# Mutating a nanobody against a DUF7111 family protein

The target is a DUF7111 family protein from the Rhizobium/Agrobacterium group.

Target sequence: MATDIDIKAQALSSARTRILALQEQMTERVLAMAAEVEKLMDVVSATEAKAFLKARCNLPAVELSTYVGFEKALKGAEEVLRTGRVSFPVVKALVAADADTREDVLARIAAGAQIDTREKQALASPVPLSPLSL

Starting nanobody, numbered sequentially along the chain: QVQLVESGGGSVQAGGSLRLSCAASGSIFSDNLFGWYRQAPGKQRELVAAISSSGRGAYADFVKGRFTISRDNAKNTVYLQMNSLKPEDTAVYYCKAFLFGARSRSEPYDYWGQGTQVTVSS

Every structure and binding outcome here is a computed prediction, not a measurement.

## Step 1

Is the A58F, F100Y, G101M variant a stronger binder?

Prediction: No, it is weaker, and the baseline stays. Originally, binder Ala58 packs against target Ala107 and Arg108, Phe100 against target Gly76, Ala77 and Leu106, and Gly101 makes a backbone hydrogen bond with target Lys75. The variant has no reliable pose. All three replacements add bulk, so crowding is plausible, but none can be singled out.

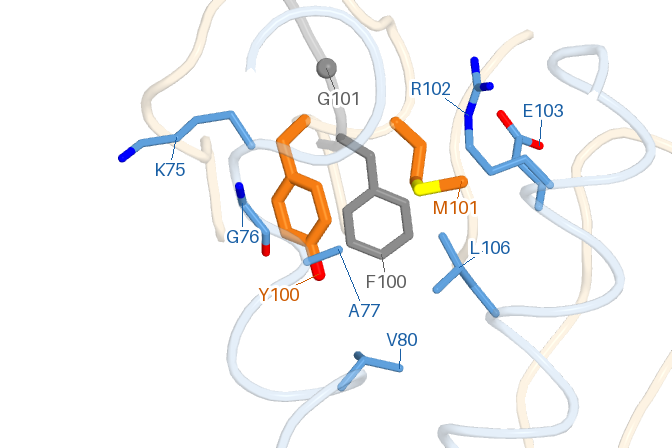
F100Y and G101M laid onto the earlier design's pose near target Lys75, Gly76 and Leu106, with old side chains gray, new ones orange and target residues blue. Here and below, any dashes link polar atoms that lie close in one sampled model; the description keeps to bonds found in a majority of the models.

## Step 2

Should S52K go into an affinity-maturation round?

Prediction: No, it seems to undermine binding severely. In CDR2, Ser52 lies against target Glu103 and Asp104 and hydrogen-bonds to the latter. Lysine might seem suited to these acids, yet its variant cannot be placed with confidence. The site probably needs serine's short reach and hydroxyl.

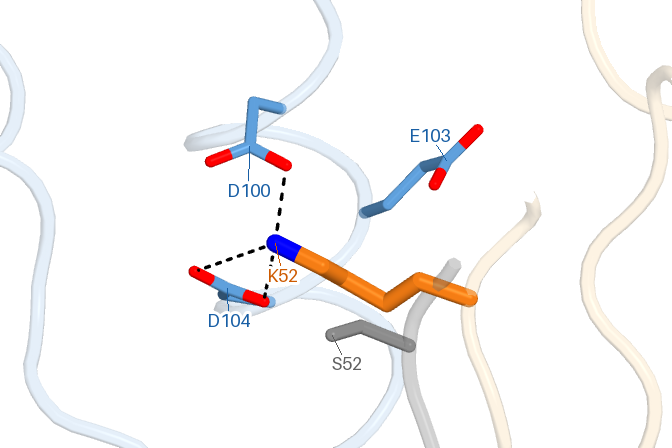
S52K beside target Asp100, Glu103 and Asp104.

## Step 3

If we introduce L33Y, S52G and Y109W, should we expect improvement?

Prediction: No, expect a steep decline. Binder Leu33 normally rests on target Leu106 and Ala107, and Tyr109 on target Lys75 and Gly76. The variant's pose is uncertain. Glycine, like lysine, removes the Ser52 hydroxyl, but either larger ring could also be responsible.

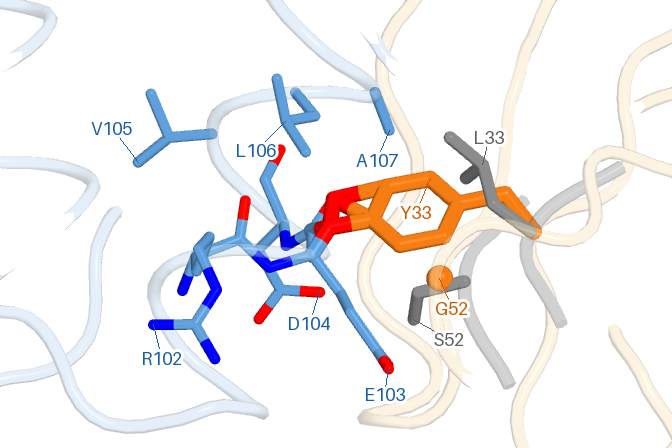
L33Y and S52G near target Glu103, Asp104, Leu106 and Ala107.

## Step 4

Is the effect of F100W on affinity enhancing, neutral or detrimental?

Prediction: Detrimental. Phe100, in CDR3, fits against target Gly76, Ala77 and Leu106, whereas tryptophan yields no dependable pose. Both are aromatic, which suggests that this nonpolar patch selects for shape as well as chemistry.

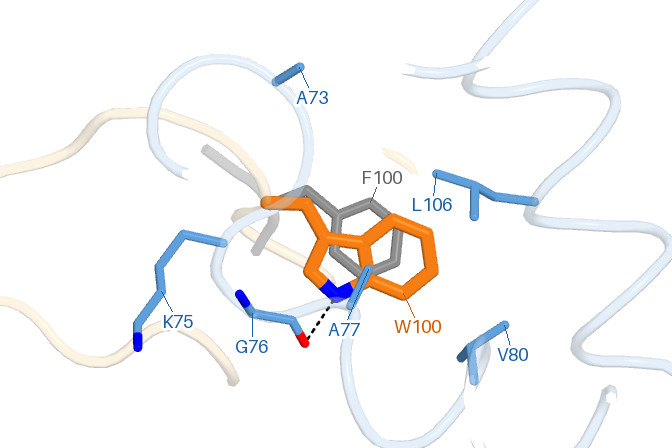
F100W beside target Gly76, Ala77 and Leu106.

## Step 5

Does the L33M, R56F variant bind more tightly?

Prediction: Yes, much more tightly, and it becomes the baseline. In CDR1, Met33 keeps leucine's contacts with target Leu106 and Ala107. In CDR2, Arg56 packs only on target Asp104, while Phe56 also reaches target Arg108, Leu129, Ser130 and Pro131. The ring may help by burying more surface and removing a positive charge near Arg108, though neither mutation is tested alone.

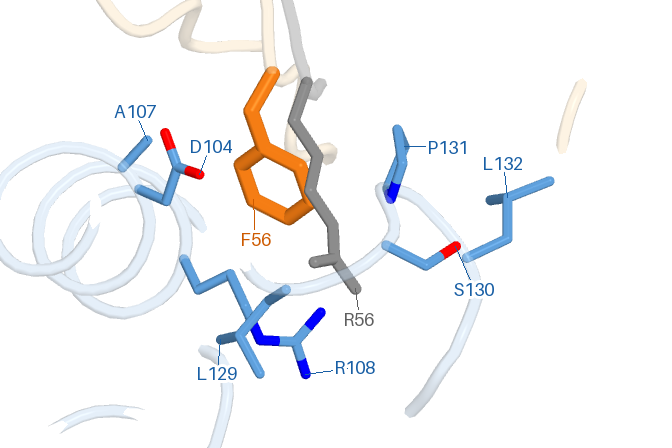
R56F among target Asp104, Arg108, Leu129, Ser130 and Pro131.

## Step 6

Does A102E belong in an affinity-maturation round?

Prediction: Yes, it seems to boost binding, and it joins the baseline. Binder Ala102 grazes target Glu71, Lys72 and Lys75, and glutamate only brushes the first two. Elsewhere, binder Met33 gains contact with target Glu103, and binder Ser104 with target Lys75. Attraction to the nearby lysines or a shift in CDR3 may contribute, but Glu102 forms no salt bridge.

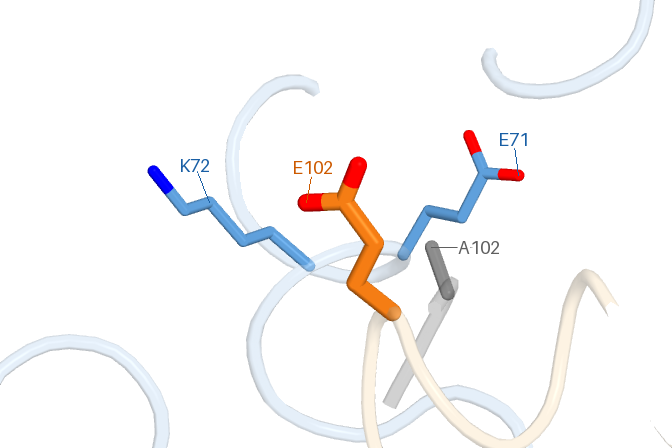
A102E near target Glu71 and Lys72.

## Step 7

Should we expect F98W, R103K and S106G to improve the binder?

Prediction: Yes, improvement is expected, and all three carry forward. Binder Trp98 packs on target Val80, as phenylalanine does, and binder position 106 still has no steady contact. Binder Lys103 forms a salt bridge with target Glu103, where arginine has no lasting partner.

Binder Phe100 also gains contact with target Glu103, while binder Ser104 leaves target Lys75 and binder Arg105 loses its salt bridge with target Glu71. CDR3 appears to resettle, perhaps helped by glycine's flexibility, but the credit belongs to the set.

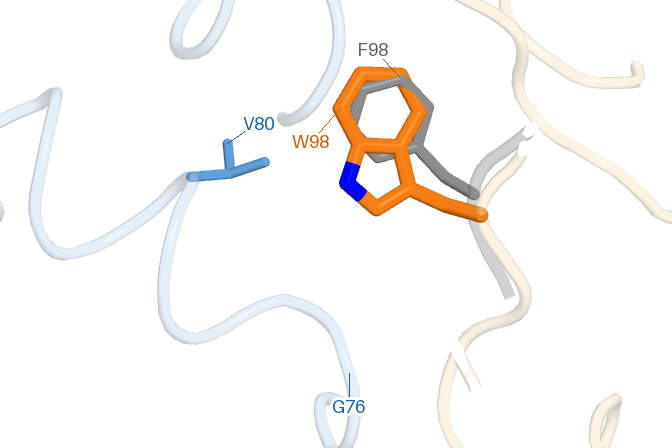
F98W beside target Gly76 and Val80.

## Step 8

How should E107L be classified: enhancing, neutral or detrimental?

Prediction: Neutral, so the baseline is unchanged. Neither glutamate nor leucine at this CDR3 position touches the target consistently, which may be why losing the charge matters little.

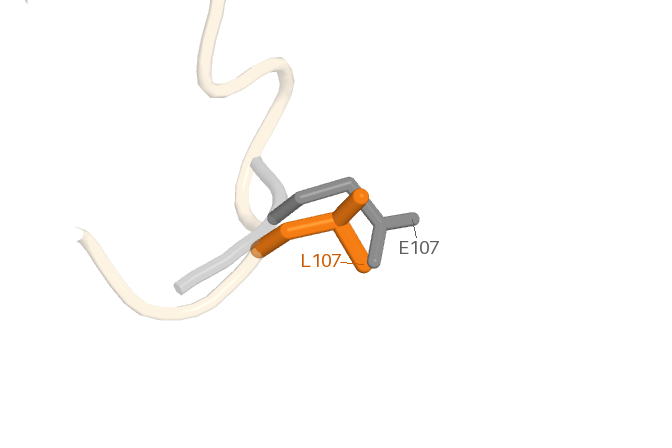
E107L, with no target residue close enough to draw.

## Step 9

Is the F100N, E102H variant a stronger binder?

Prediction: No, it is far weaker and is set aside. In the baseline, binder Phe100 packs on target Gly76, Ala77, Glu103 and Leu106, and binder Glu102 now rests on target Lys72 with a backbone hydrogen bond. The variant lacks a trustworthy pose. Asparagine gives up the ring's nonpolar surface and histidine removes a negative charge beside a lysine; either could be costly.

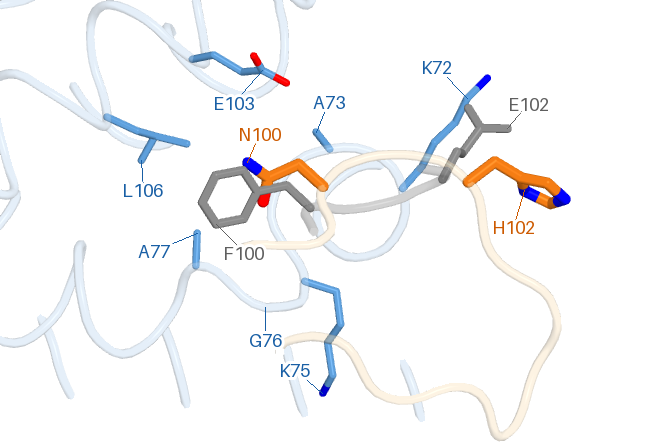
F100N and E102H near target Lys72, Gly76, Ala77 and Leu106.

## Step 10

Should F34M go into an affinity-maturation round?

Prediction: It is optional, since binding seems unaffected, and the baseline keeps Phe34. This CDR1 position makes no steady target contact with either side chain, and one hydrophobic residue apparently stands in for the other.

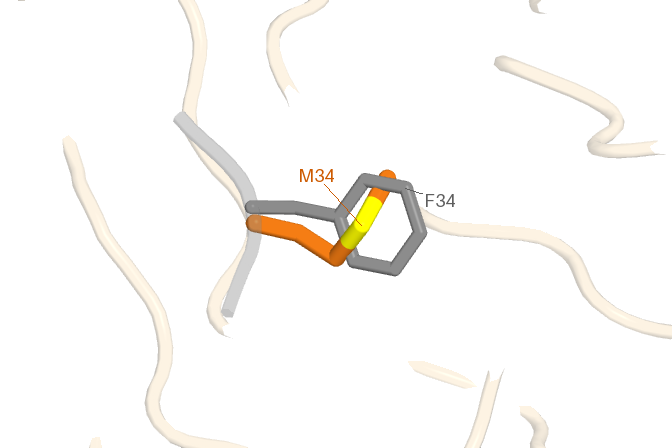
F34M, with no target residue within drawing range.

## Step 11

If we introduce L99R, F100I and G101K, should binding improve?

Prediction: No, expect a large decline. Binder Leu99 only skims target Lys75 and Gly76, beside the Phe100 packing and the Gly101 backbone bond. No convincing pose emerges after the changes. Two new positive charges near target Lys75 may be repelled, and branched isoleucine may fit less well than a flat ring.

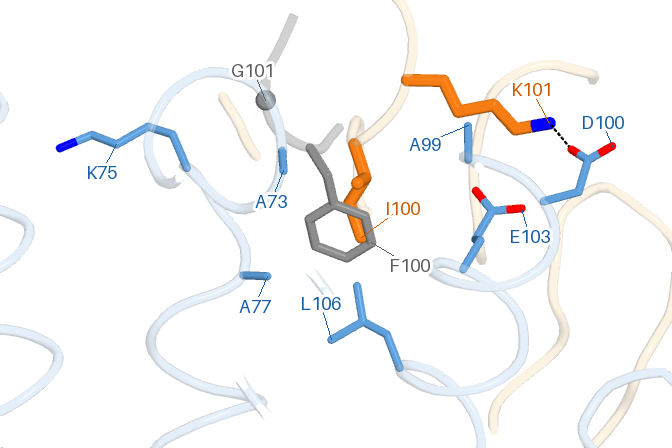
F100I and G101K near target Lys75, Ala77, Glu103 and Leu106.

## Step 12

Are A50N, F56E and G101W together enhancing, neutral or detrimental?

Prediction: Strongly detrimental. In the baseline, binder Ala50 meets target Ala107, and Phe56 covers target Asp104 and Arg108. The variant's placement is unresolved. Asparagine may crowd the alanine contact, glutamate may repel Asp104, and tryptophan may distort the loop at Gly101, but these effects cannot be separated.

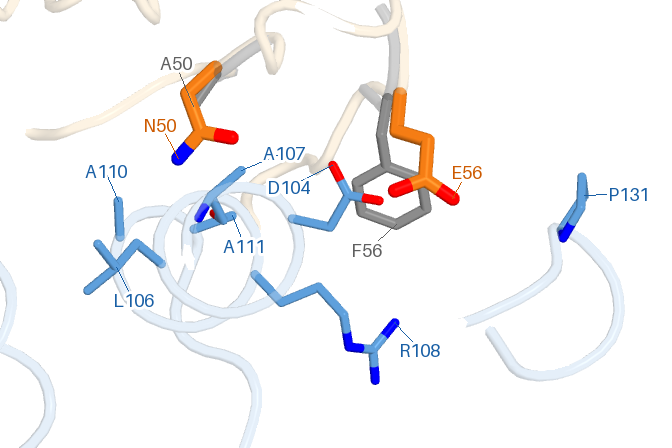
F56E and A50N laid onto the earlier design's pose near target Asp104, Ala107 and Arg108.

## Step 13

Does A50F make a stronger binder?

Prediction: No, a far weaker one, so Ala50 stays. Its methyl group sits against target Ala107 on a helix, and phenylalanine leaves the model without a clear pose. Two facing alanines probably allow a close approach that a larger side chain prevents.

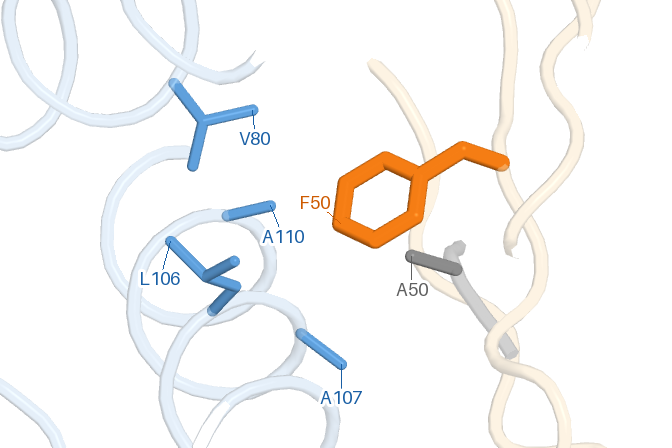
A50F near target Val80, Leu106, Ala107 and Ala110.

## Step 14

Should I28T, N32F and E107L go into an affinity-maturation round?

Prediction: Yes, they seem to strengthen binding, and all enter the baseline. None of these binder positions has a steady target contact before or after, so contacts do not explain the gain. E107L alone is neutral in step 8, which points to the CDR1 mutations or to the combination.

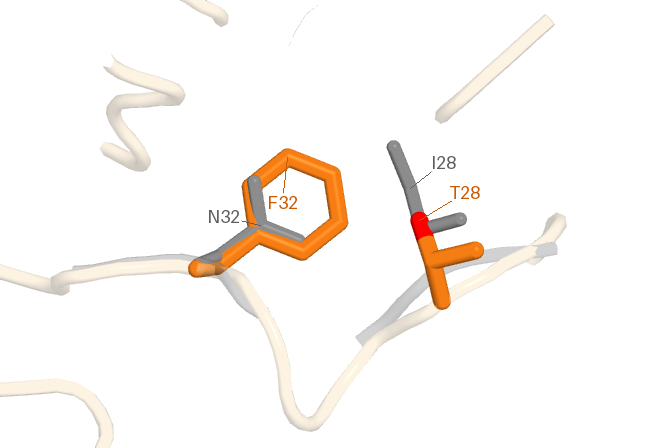
N32F and I28T, with no target residue near enough to show.

## Step 15

Should we expect improvement from S52K, S53R and F100L?

Prediction: No, expect a sharp decline, leaving the baseline as it is. Binder Ser52 hydrogen-bonds to target Asp104, and Ser53 to target Glu103 through both backbone and side chain. The variant has no credible pose. S52K is already damaging alone in step 2, so the cost of losing the second hydroxyl or the Phe100 ring is unknown.

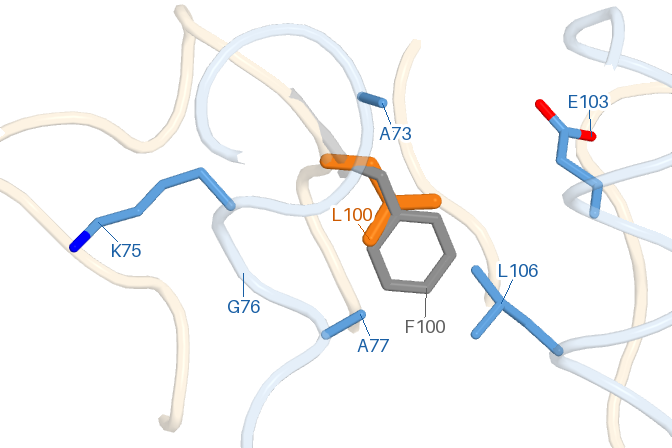
F100L beside target Gly76, Ala77, Glu103 and Leu106.

## The resulting design

The best design comes from step 14 and carries I28T, N32F, L33M, R56F, F98W, A102E, R103K, S106G and E107L. It has a confidently modelled interface and is predicted to bind far better than the start.

Final sequence: QVQLVESGGGSVQAGGSLRLSCAASGSTFSDFMFGWYRQAPGKQRELVAAISSSGFGAYADFVKGRFTISRDNAKNTVYLQMNSLKPEDTAVYYCKAWLFGEKSRGLPYDYWGQGTQVTVSS

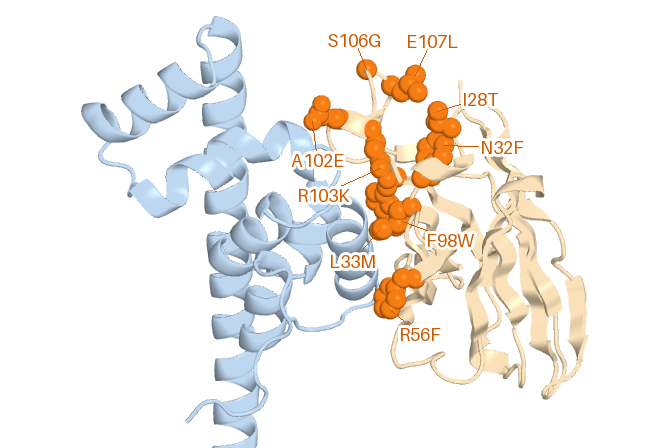
The whole final complex, with the target pale blue, the binder pale orange and side chains that differ from the start as orange spheres.

## What this target wants

Along the target helix from Asp100 to Ala111, the predictions favor short polar side chains facing the acids: binder Ser52, Ser53 and Ser54 hydrogen-bond to target Glu103 and Asp104. The helix's nonpolar surface takes binder Met33, Leu47 and the small Ala50 and Ala58, with Phe56 covering target Asp104 and Arg108.

In CDR3, they favor Phe100 against target Gly76, Ala77 and Leu106, with aromatic Trp98 on target Val80 and Tyr109 on target Lys75 and Gly76. Binder Gly101 and Glu102 make backbone bonds to target Lys75 and Lys72, and binder Lys103 pairs with target Glu103. Met33, Phe56, Trp98 and Lys103 arrive in groups, so their individual value is uncertain.

The clearest things to avoid are lysine at binder position 52, a bulky ring at 50 and tryptophan at 100. Every variant that replaces Ser52, Phe100 or Gly101 is predicted to bind worse, although Gly101 is never changed alone.